# Side-chain swaps in a minibinder for UPF0102 protein B0I27_10273

The starting design is a helical, 71-residue minibinder that sets its first and third helices against UPF0102 protein B0I27_10273, from Bacteroidota. All structures and binding outcomes here are computed, not measured.

Target sequence: MALHNQLGKYGEELAADYLRDSGFRIIAMNWTFGKAEVDIIASIDRYIVFVEVKTRSGTEFGLPEDFVSPSKQKRLQWAAEGYIYQHDYRGEVRFDIVSVLFDERGKYRINHIEDAFWG

Starting binder: DDEFEQFFRIIMAPINTLRRKAEAAGLGSIADAAEKLAESLEKARESGSLEELEQYFQSLLNLYEEFRRQQ

Predicted starting complex, target first:
């Protein structure tokens, strides 16, 4: 497995730990619906939260780390509709971004953007 | 070289964190495995091989999953 894929998987595990420590219950990781993949599905309060994990290493400069393209947003919204249908879910949904940034010393920082976009 | 050292640190730092967390949780076998993994990775540092780091990163991921399952 290539190092960048392994870093992404590690970033997802760190994001899940962060969410658990923040009071979320993890429902699923790497959940798929058609061509869409959801990194983490979690619940908190009366929300089911679909989480996109962004993992980066190296410089902290450049485009905002939390950006999710319009096409990716539409795919995540489609996946959420699939989840709602499959589970007959009738509650609220939310889309969050969790950014994991590794520095050159191997340390990381978490940036959690709640309710990052709306469908 | 710089890429090798960056990934080496990205792998090594969490191995040490996992060892400490496993010790605190009373999970001695996981803590011992983490310690041995860190020792092996330190020896592998001499190679400078990114490909060799992949096996250690996979071992870390596996051990991290095992730790989480026992929480």
């Amino acid at each position: 497995m290539a190092l960048h894929n392994q870093l992404g998987k590690y970033g997802e595990e760190l994001a899940a730990d962060y969410l658990r420590d923040s009071g979320f219950r993890i429902i699923a990781m790497n959940w798929t619906f058609g061509k869409a993949e959801v990194d983490i599905i979690a619940s908190i309060d009366r929300y089911i939260v679909f989480v996109e994990v962004k993992t980066r290493s190296g410089t902290e400069f450049g485009l905002p780390e939390d950006f999710v393209s319009p096409s990716k947003q539409k795919r995540l919204q489609w996946a959420a509709e699939g989840y709602i249908y499959q589970h007959d879910y009738r509650g609220e949904v939310r889309f969050d971004i969790v950014s994991v940034l590794f520095d050159e010393r191997g340390k990381y920082r978490i940036n959690h953007i709640e309710d990052a976009f709306w469908g | 070289d710089d890429e090798f050292e960056q990934f080496f640190r990205i792998i090594m730092a969490p191995i040490n964190t996992l060892r400490r967390k496993a010790e605190a949780a009373g999970l001695g076998s996981i803590a011992d495995a983490a310690e041995k993994l860190a020792e092996s990775l330190e020896k592998a540092r001499e190679s400078g091989s990114l490909e060799e780091l992949e096996q250690y990163f996979q071992s870390l991921l596996n051990l991290y999953e095992e730790f989480r399952r026992q929480q």

On binder helix 1, Phe7, Ile10 and Pro14 cover target Leu3, His4, Leu7, Tyr10 and Phe102, while Arg9 reaches the target loop at Glu104 and Arg105. On binder helix 3, Leu50, Leu53, Glu54 and Phe57 gather around target Leu3, and Leu61 lies against target Gln6 and Tyr10. Farther along, binder Tyr64 and Arg68 meet an acidic patch formed by target Glu13 and Asp17.

Each mutant is made from the best design so far, called the reference, and compared with it. All swaps are in the binder.

## 1. p.Leu61Thr

This swap weakens predicted binding. Leu61 rests against target Gln6 and Tyr10, which the shorter, more polar threonine probably covers less well. The mutant cannot be placed reliably, and leucine stays.

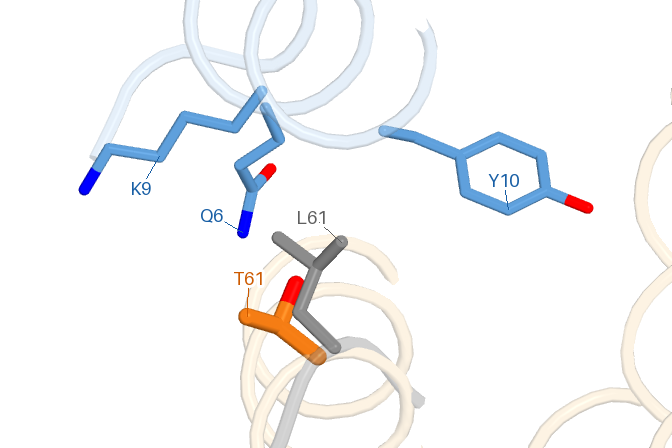
Overlay of p.Leu61Thr on the reference pose near target Gln6, Lys9 and Tyr10, with the old side chain gray, the new orange and target residues blue. Each close-up shows one of several predicted models, with close polar atoms joined by dashes; the text goes by what most predictions agree on, which may be fewer bonds.

## 2. p.Glu3Phe, p.Glu54Asp and p.Gln58Asn

Modelled binding for this mutant shows a loss against the reference. Binder Glu3 and Gln58 only graze the target, whereas Glu54 contacts target Ala2 and Leu3 and makes a backbone hydrogen bond with target Gln6. Shortening Glu54 may cost packing, but no dependable pose emerges to check this.

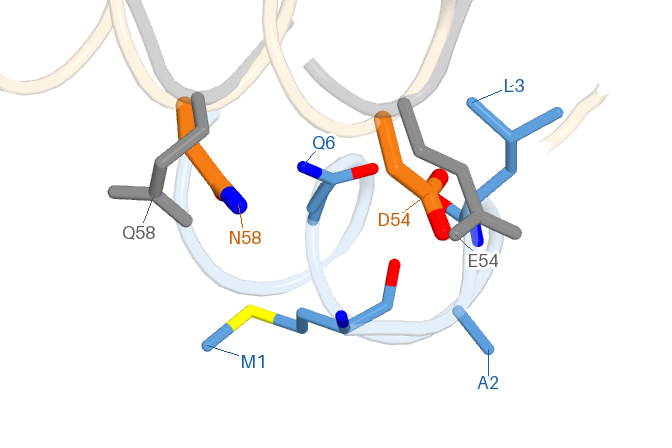
Overlay of p.Glu54Asp and p.Gln58Asn near target Ala2, Leu3 and Gln6.

## 3. p.Gln6Phe

Relative to the reference, this swap makes a far better predicted binder. The helix 1 glutamine only brushes the target, while phenylalanine settles against target Ser57, Phe102 and Glu104. The ring plausibly buries nonpolar surface that glutamine leaves unused. This mutant becomes the reference.

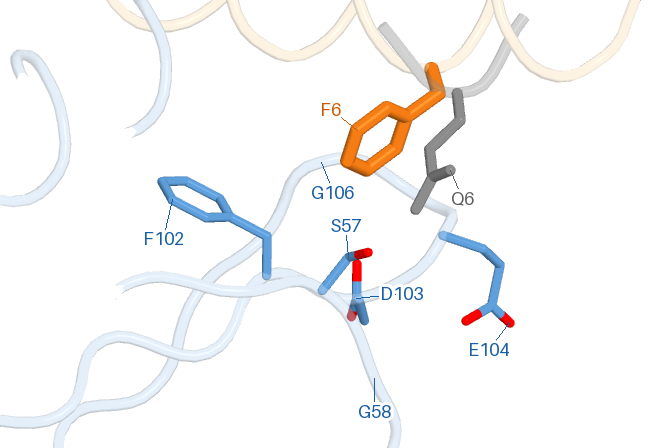
The p.Gln6Phe swap beside target Ser57, Phe102 and Glu104.

## 4. p.Phe6Arg, p.Arg9Asp and p.Arg68Asn

The computed change in binding is a large decrease. The swaps remove the new ring, the arginine beside the target loop, and the arginine that forms a salt bridge with target Glu13. Any could contribute, and the mutant's placement is uncertain.

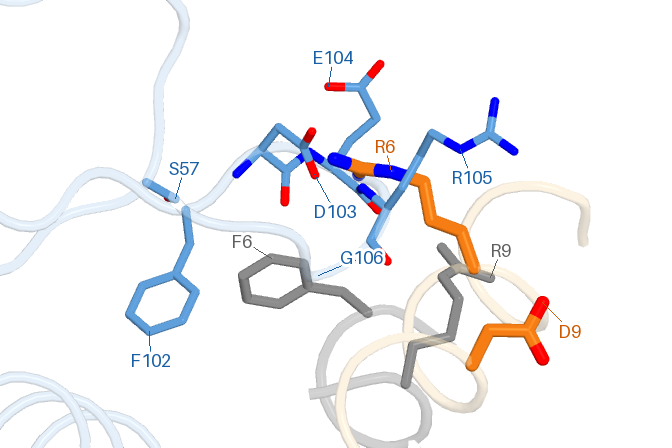
Overlay of p.Phe6Arg and p.Arg9Asp near target Phe102, Glu104 and Arg105.

## 5. p.Phe7Tyr, p.Ile10Val and p.Tyr64Arg

Together, these swaps amount to a large predicted improvement. Tyr64 lies against target Glu13 and hydrogen-bonds to target Asp17; arginine forms salt bridges with both and also leans on target Tyr10. A long, positive side chain suits this acidic patch.

On helix 1, Tyr7 keeps target Leu3 and Leu7 but loses target His4, and Val10 keeps target Tyr10, Phe102 and Gly106 but loses target Leu7. Binder Glu54 also leaves target Ala2, and binder Arg68 loses its salt bridge. Arg64 is an appealing explanation, but this mutant cannot separate the swaps. All three enter the reference.

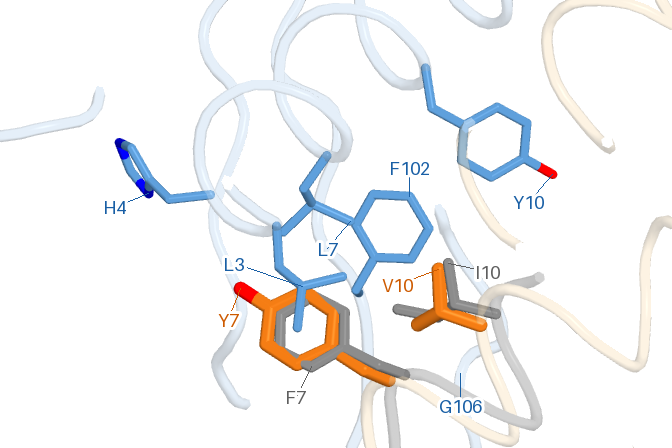
The p.Ile10Val and p.Phe7Tyr swaps near target Leu3, Leu7, Tyr10 and Phe102.

## 6. p.Phe6Arg

Alone, this swap greatly weakens predicted binding. In the reference, Phe6 nestles among target Leu7, Ser57, Phe102 and Glu104. The mutant has no trustworthy pose, but burying a charge in that partly nonpolar site is probably costly.

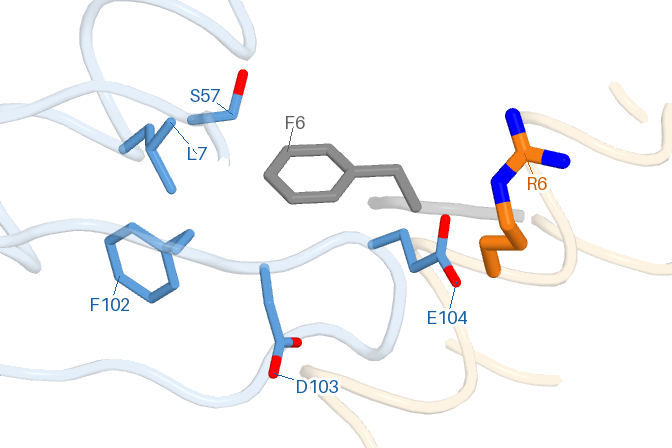
Overlay of p.Phe6Arg near target Leu7, Ser57 and Phe102.

## 7. p.Arg9Gln

Modelled binding for this mutant is about level with the reference. Glutamine lies against target Arg105 as arginine does, suggesting that this contact needs no positive charge from the binder. The reference keeps Arg9.

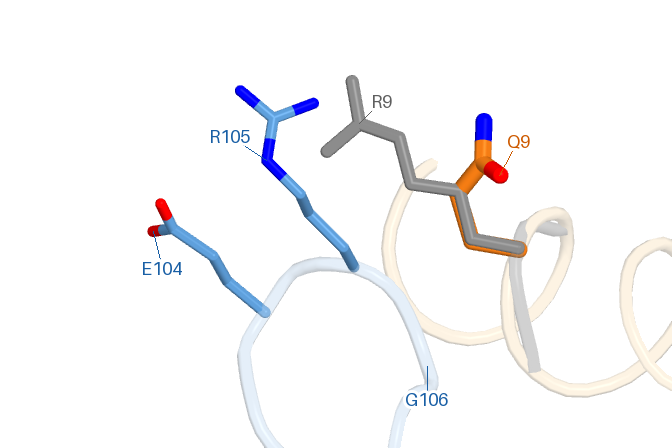
The p.Arg9Gln swap beside target Glu104, Arg105 and Gly106.

## 8. p.Leu53Ile, p.Glu54Lys and p.Phe57Ile

These swaps make a far poorer predicted binder than the reference. All three original residues touch target Leu3, and Phe57 also spans target Gln6, Leu7 and Tyr10. Isoleucine branches close to the backbone and may fit this face of helix 3 badly, though the charge reversal could also matter. The new contacts are unresolved.

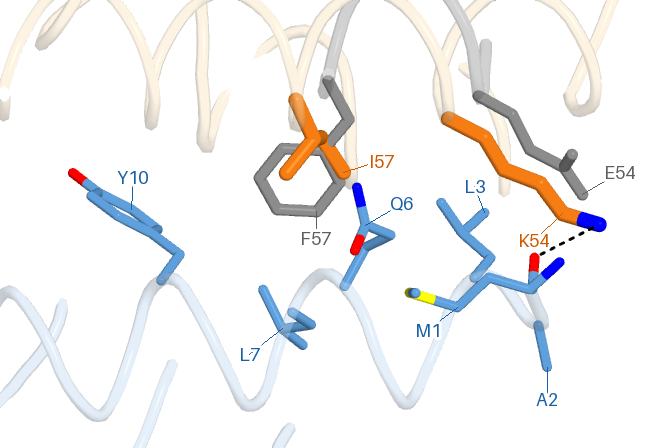
The p.Glu54Lys and p.Phe57Ile swaps near target Leu3, Gln6 and Tyr10.

## 9. p.Arg64Glu

Computed binding falls sharply. Arginine pairs with target Glu13 and Asp17, whereas glutamate holds no lasting contact, and binder Leu61 also slips from target Gln6. Lost salt bridges and repulsion from the acidic patch are the likely causes.

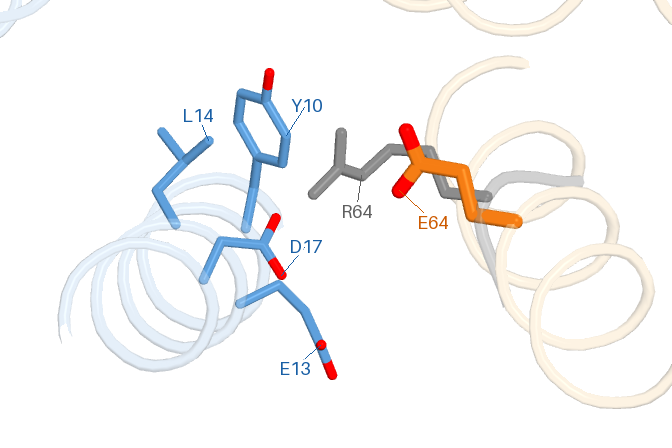
The p.Arg64Glu swap near target Tyr10, Glu13 and Asp17.

## 10. p.Phe57Val

This swap is a large predicted setback. Valine still touches target Gln6 and Leu7 but no longer reaches target Leu3 or Tyr10. The effects spread: binder Phe6 loses target Leu7, binder Val10 loses target Tyr10, and binder Glu54 loses its backbone hydrogen bond while regaining target Ala2. The large ring apparently helps seat both helices.

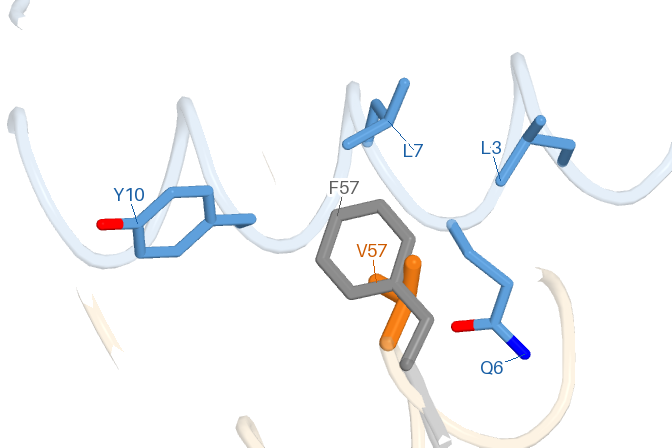
The p.Phe57Val swap among target Leu3, Gln6, Leu7 and Tyr10.

## 11. p.Val10Ala, p.Pro14Leu and p.Phe57Ile

This combination greatly weakens expected binding. Each original residue contacts target Tyr10, so shrinking Val10 and Phe57 may leave that ring poorly covered. Without a reliable pose, the part played by the new leucine is unknown.

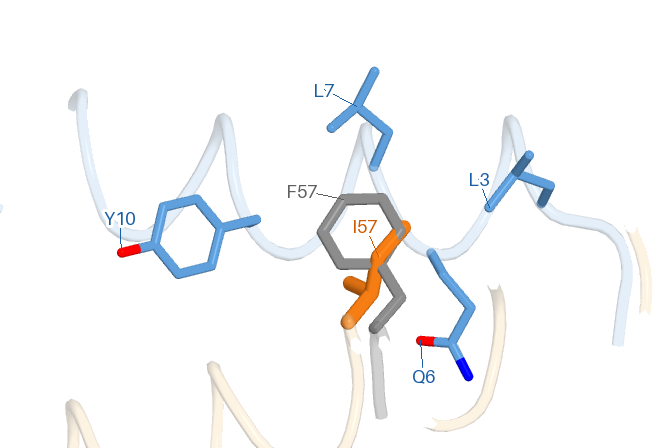
The p.Phe57Ile swap near target Leu3, Leu7 and Tyr10.

## 12. p.Pro14Phe, p.Leu50Trp and p.Glu54Leu

Modelled binding shows a heavy loss against the reference. Pro14 sits against target Tyr10, while Leu50 and Glu54 flank target Leu3. Bulky rings may crowd these contacts, although the mutant's position is too uncertain to tell.

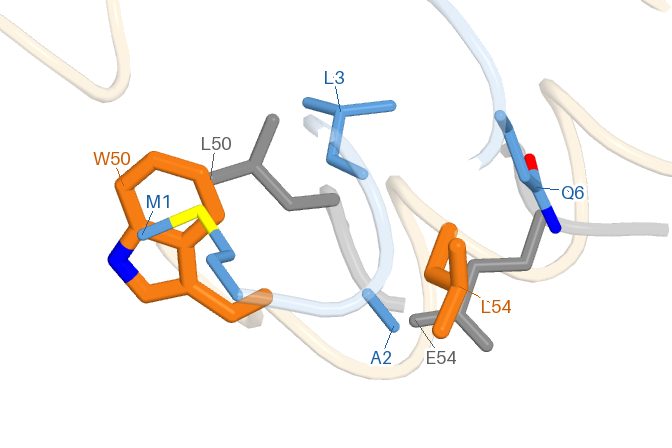
The p.Glu54Leu and p.Leu50Trp swaps near target Ala2, Leu3 and Gln6.

## 13. p.Phe6His, p.Val10Ile and p.Leu61His

These swaps give a far poorer predicted binder, with no convincing pose. Polar histidines replace nonpolar side chains facing target Phe102 and Tyr10. They seem likelier causes than isoleucine, which earlier references carry, but no swap is isolated.

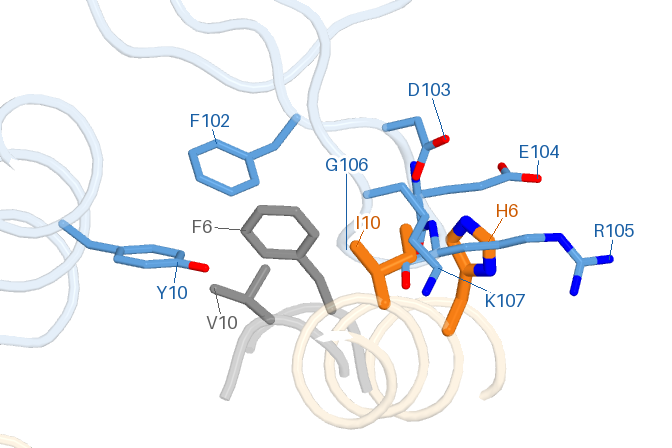
Overlay of p.Phe6His and p.Val10Ile near target Tyr10, Phe102 and Gly106.

## 14. p.Arg9Ser

Computed binding is essentially unchanged. Arginine rests on target Arg105, while serine merely skims it and target Gly106, so this contact seems to contribute little. Arg9 stays.

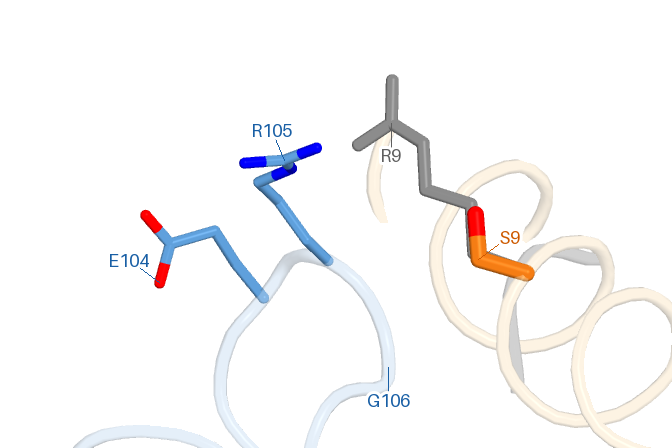
The p.Arg9Ser swap beside target Arg105 and Gly106.

## 15. p.Phe6Tyr

The prediction is a large setback. Tyrosine adds only a hydroxyl to the ring lodged against target Leu7, Ser57, Phe102 and Glu104. The site may lack room or a hydrogen-bond partner for it; no secure pose is available to distinguish these possibilities.

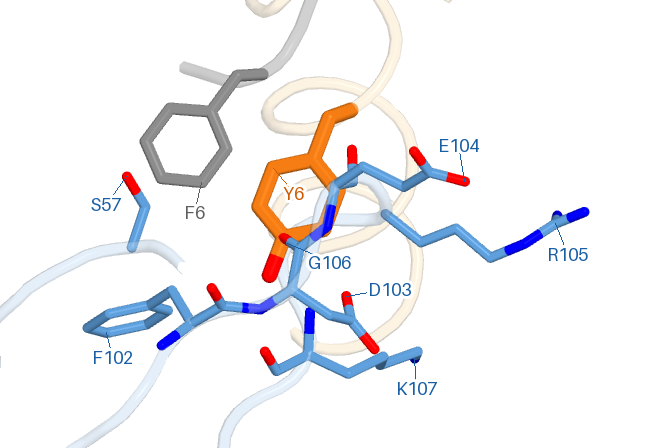
Overlay of p.Phe6Tyr near target Ser57, Phe102 and Glu104.

## 16. p.Arg9Leu, p.Leu50Gln and p.Arg64Gln

These swaps greatly weaken predicted binding and leave the pose in doubt. Glutamine cannot form Arg64's salt bridges and is a more polar neighbor for target Leu3 than Leu50. Because binder position 9 tolerates other swaps, the glutamines are the stronger suspects.

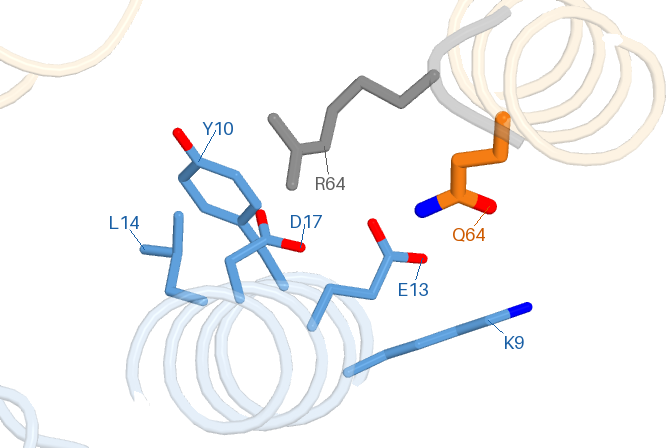
Overlay of p.Arg64Gln near target Tyr10, Glu13 and Asp17.

## 17. p.Pro14Gly, p.Ser47Ala and p.Leu61Phe

Modelled binding shows a gain over the reference. Phe61 keeps leucine's contacts with target Gln6, Lys9 and Tyr10 and adds target Glu13. Gly14 largely gives up proline's contact with target Tyr10, while binder Leu60 now meets that ring. Position 47, on binder helix 2, holds no stable target contact before or after. Broader packing along helix 3 may explain the gain, but the credit belongs to the set, and all three swaps are kept.

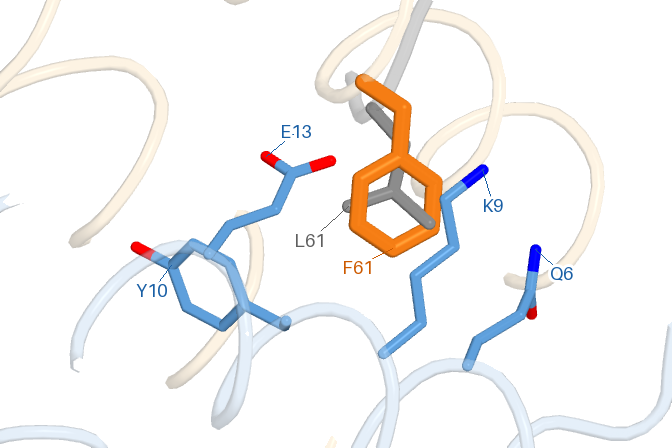
The p.Leu61Phe swap beside target Gln6, Lys9, Tyr10 and Glu13.

## What this target wants from a binder

Mutant 17 is the best design overall, with a confidently modelled interface and far better predicted binding than the start. It carries p.Gln6Phe, p.Phe7Tyr, p.Ile10Val, p.Pro14Gly, p.Ser47Ala, p.Leu61Phe and p.Tyr64Arg.

Final binder: DDEFEFYFRVIMAGINTLRRKAEAAGLGSIADAAEKLAESLEKAREAGSLEELEQYFQSLFNLREEFRRQQ

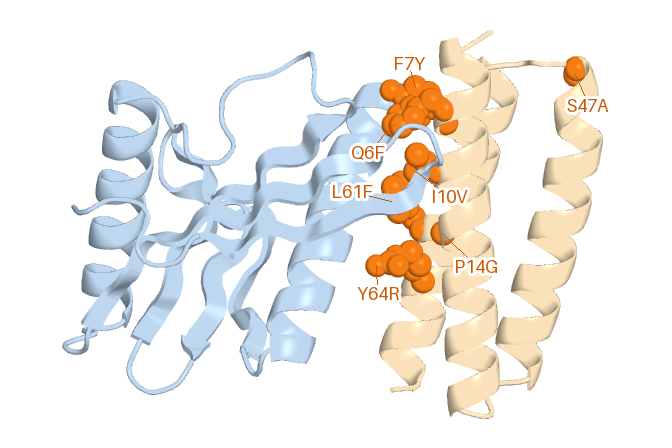
The final complex, with the target pale blue, the binder pale orange and side chains that differ from the start as orange spheres.

The predictions most clearly favor phenylalanine at binder position 6, against target Leu7, Ser57 and Phe102; a large nonpolar ring at 57, across target Gln6, Leu7 and Tyr10; and arginine at 64, paired with target Glu13 and Asp17. With less direct support, they favor a bulky nonpolar residue at binder position 61, valine at 10, and leucines at 50 and 53 around target Leu3. Binder position 9 tolerates glutamine or serine.

The predictions disfavor arginine or even tyrosine at binder position 6, small branched side chains at 57 or 61, and a negative charge at 64.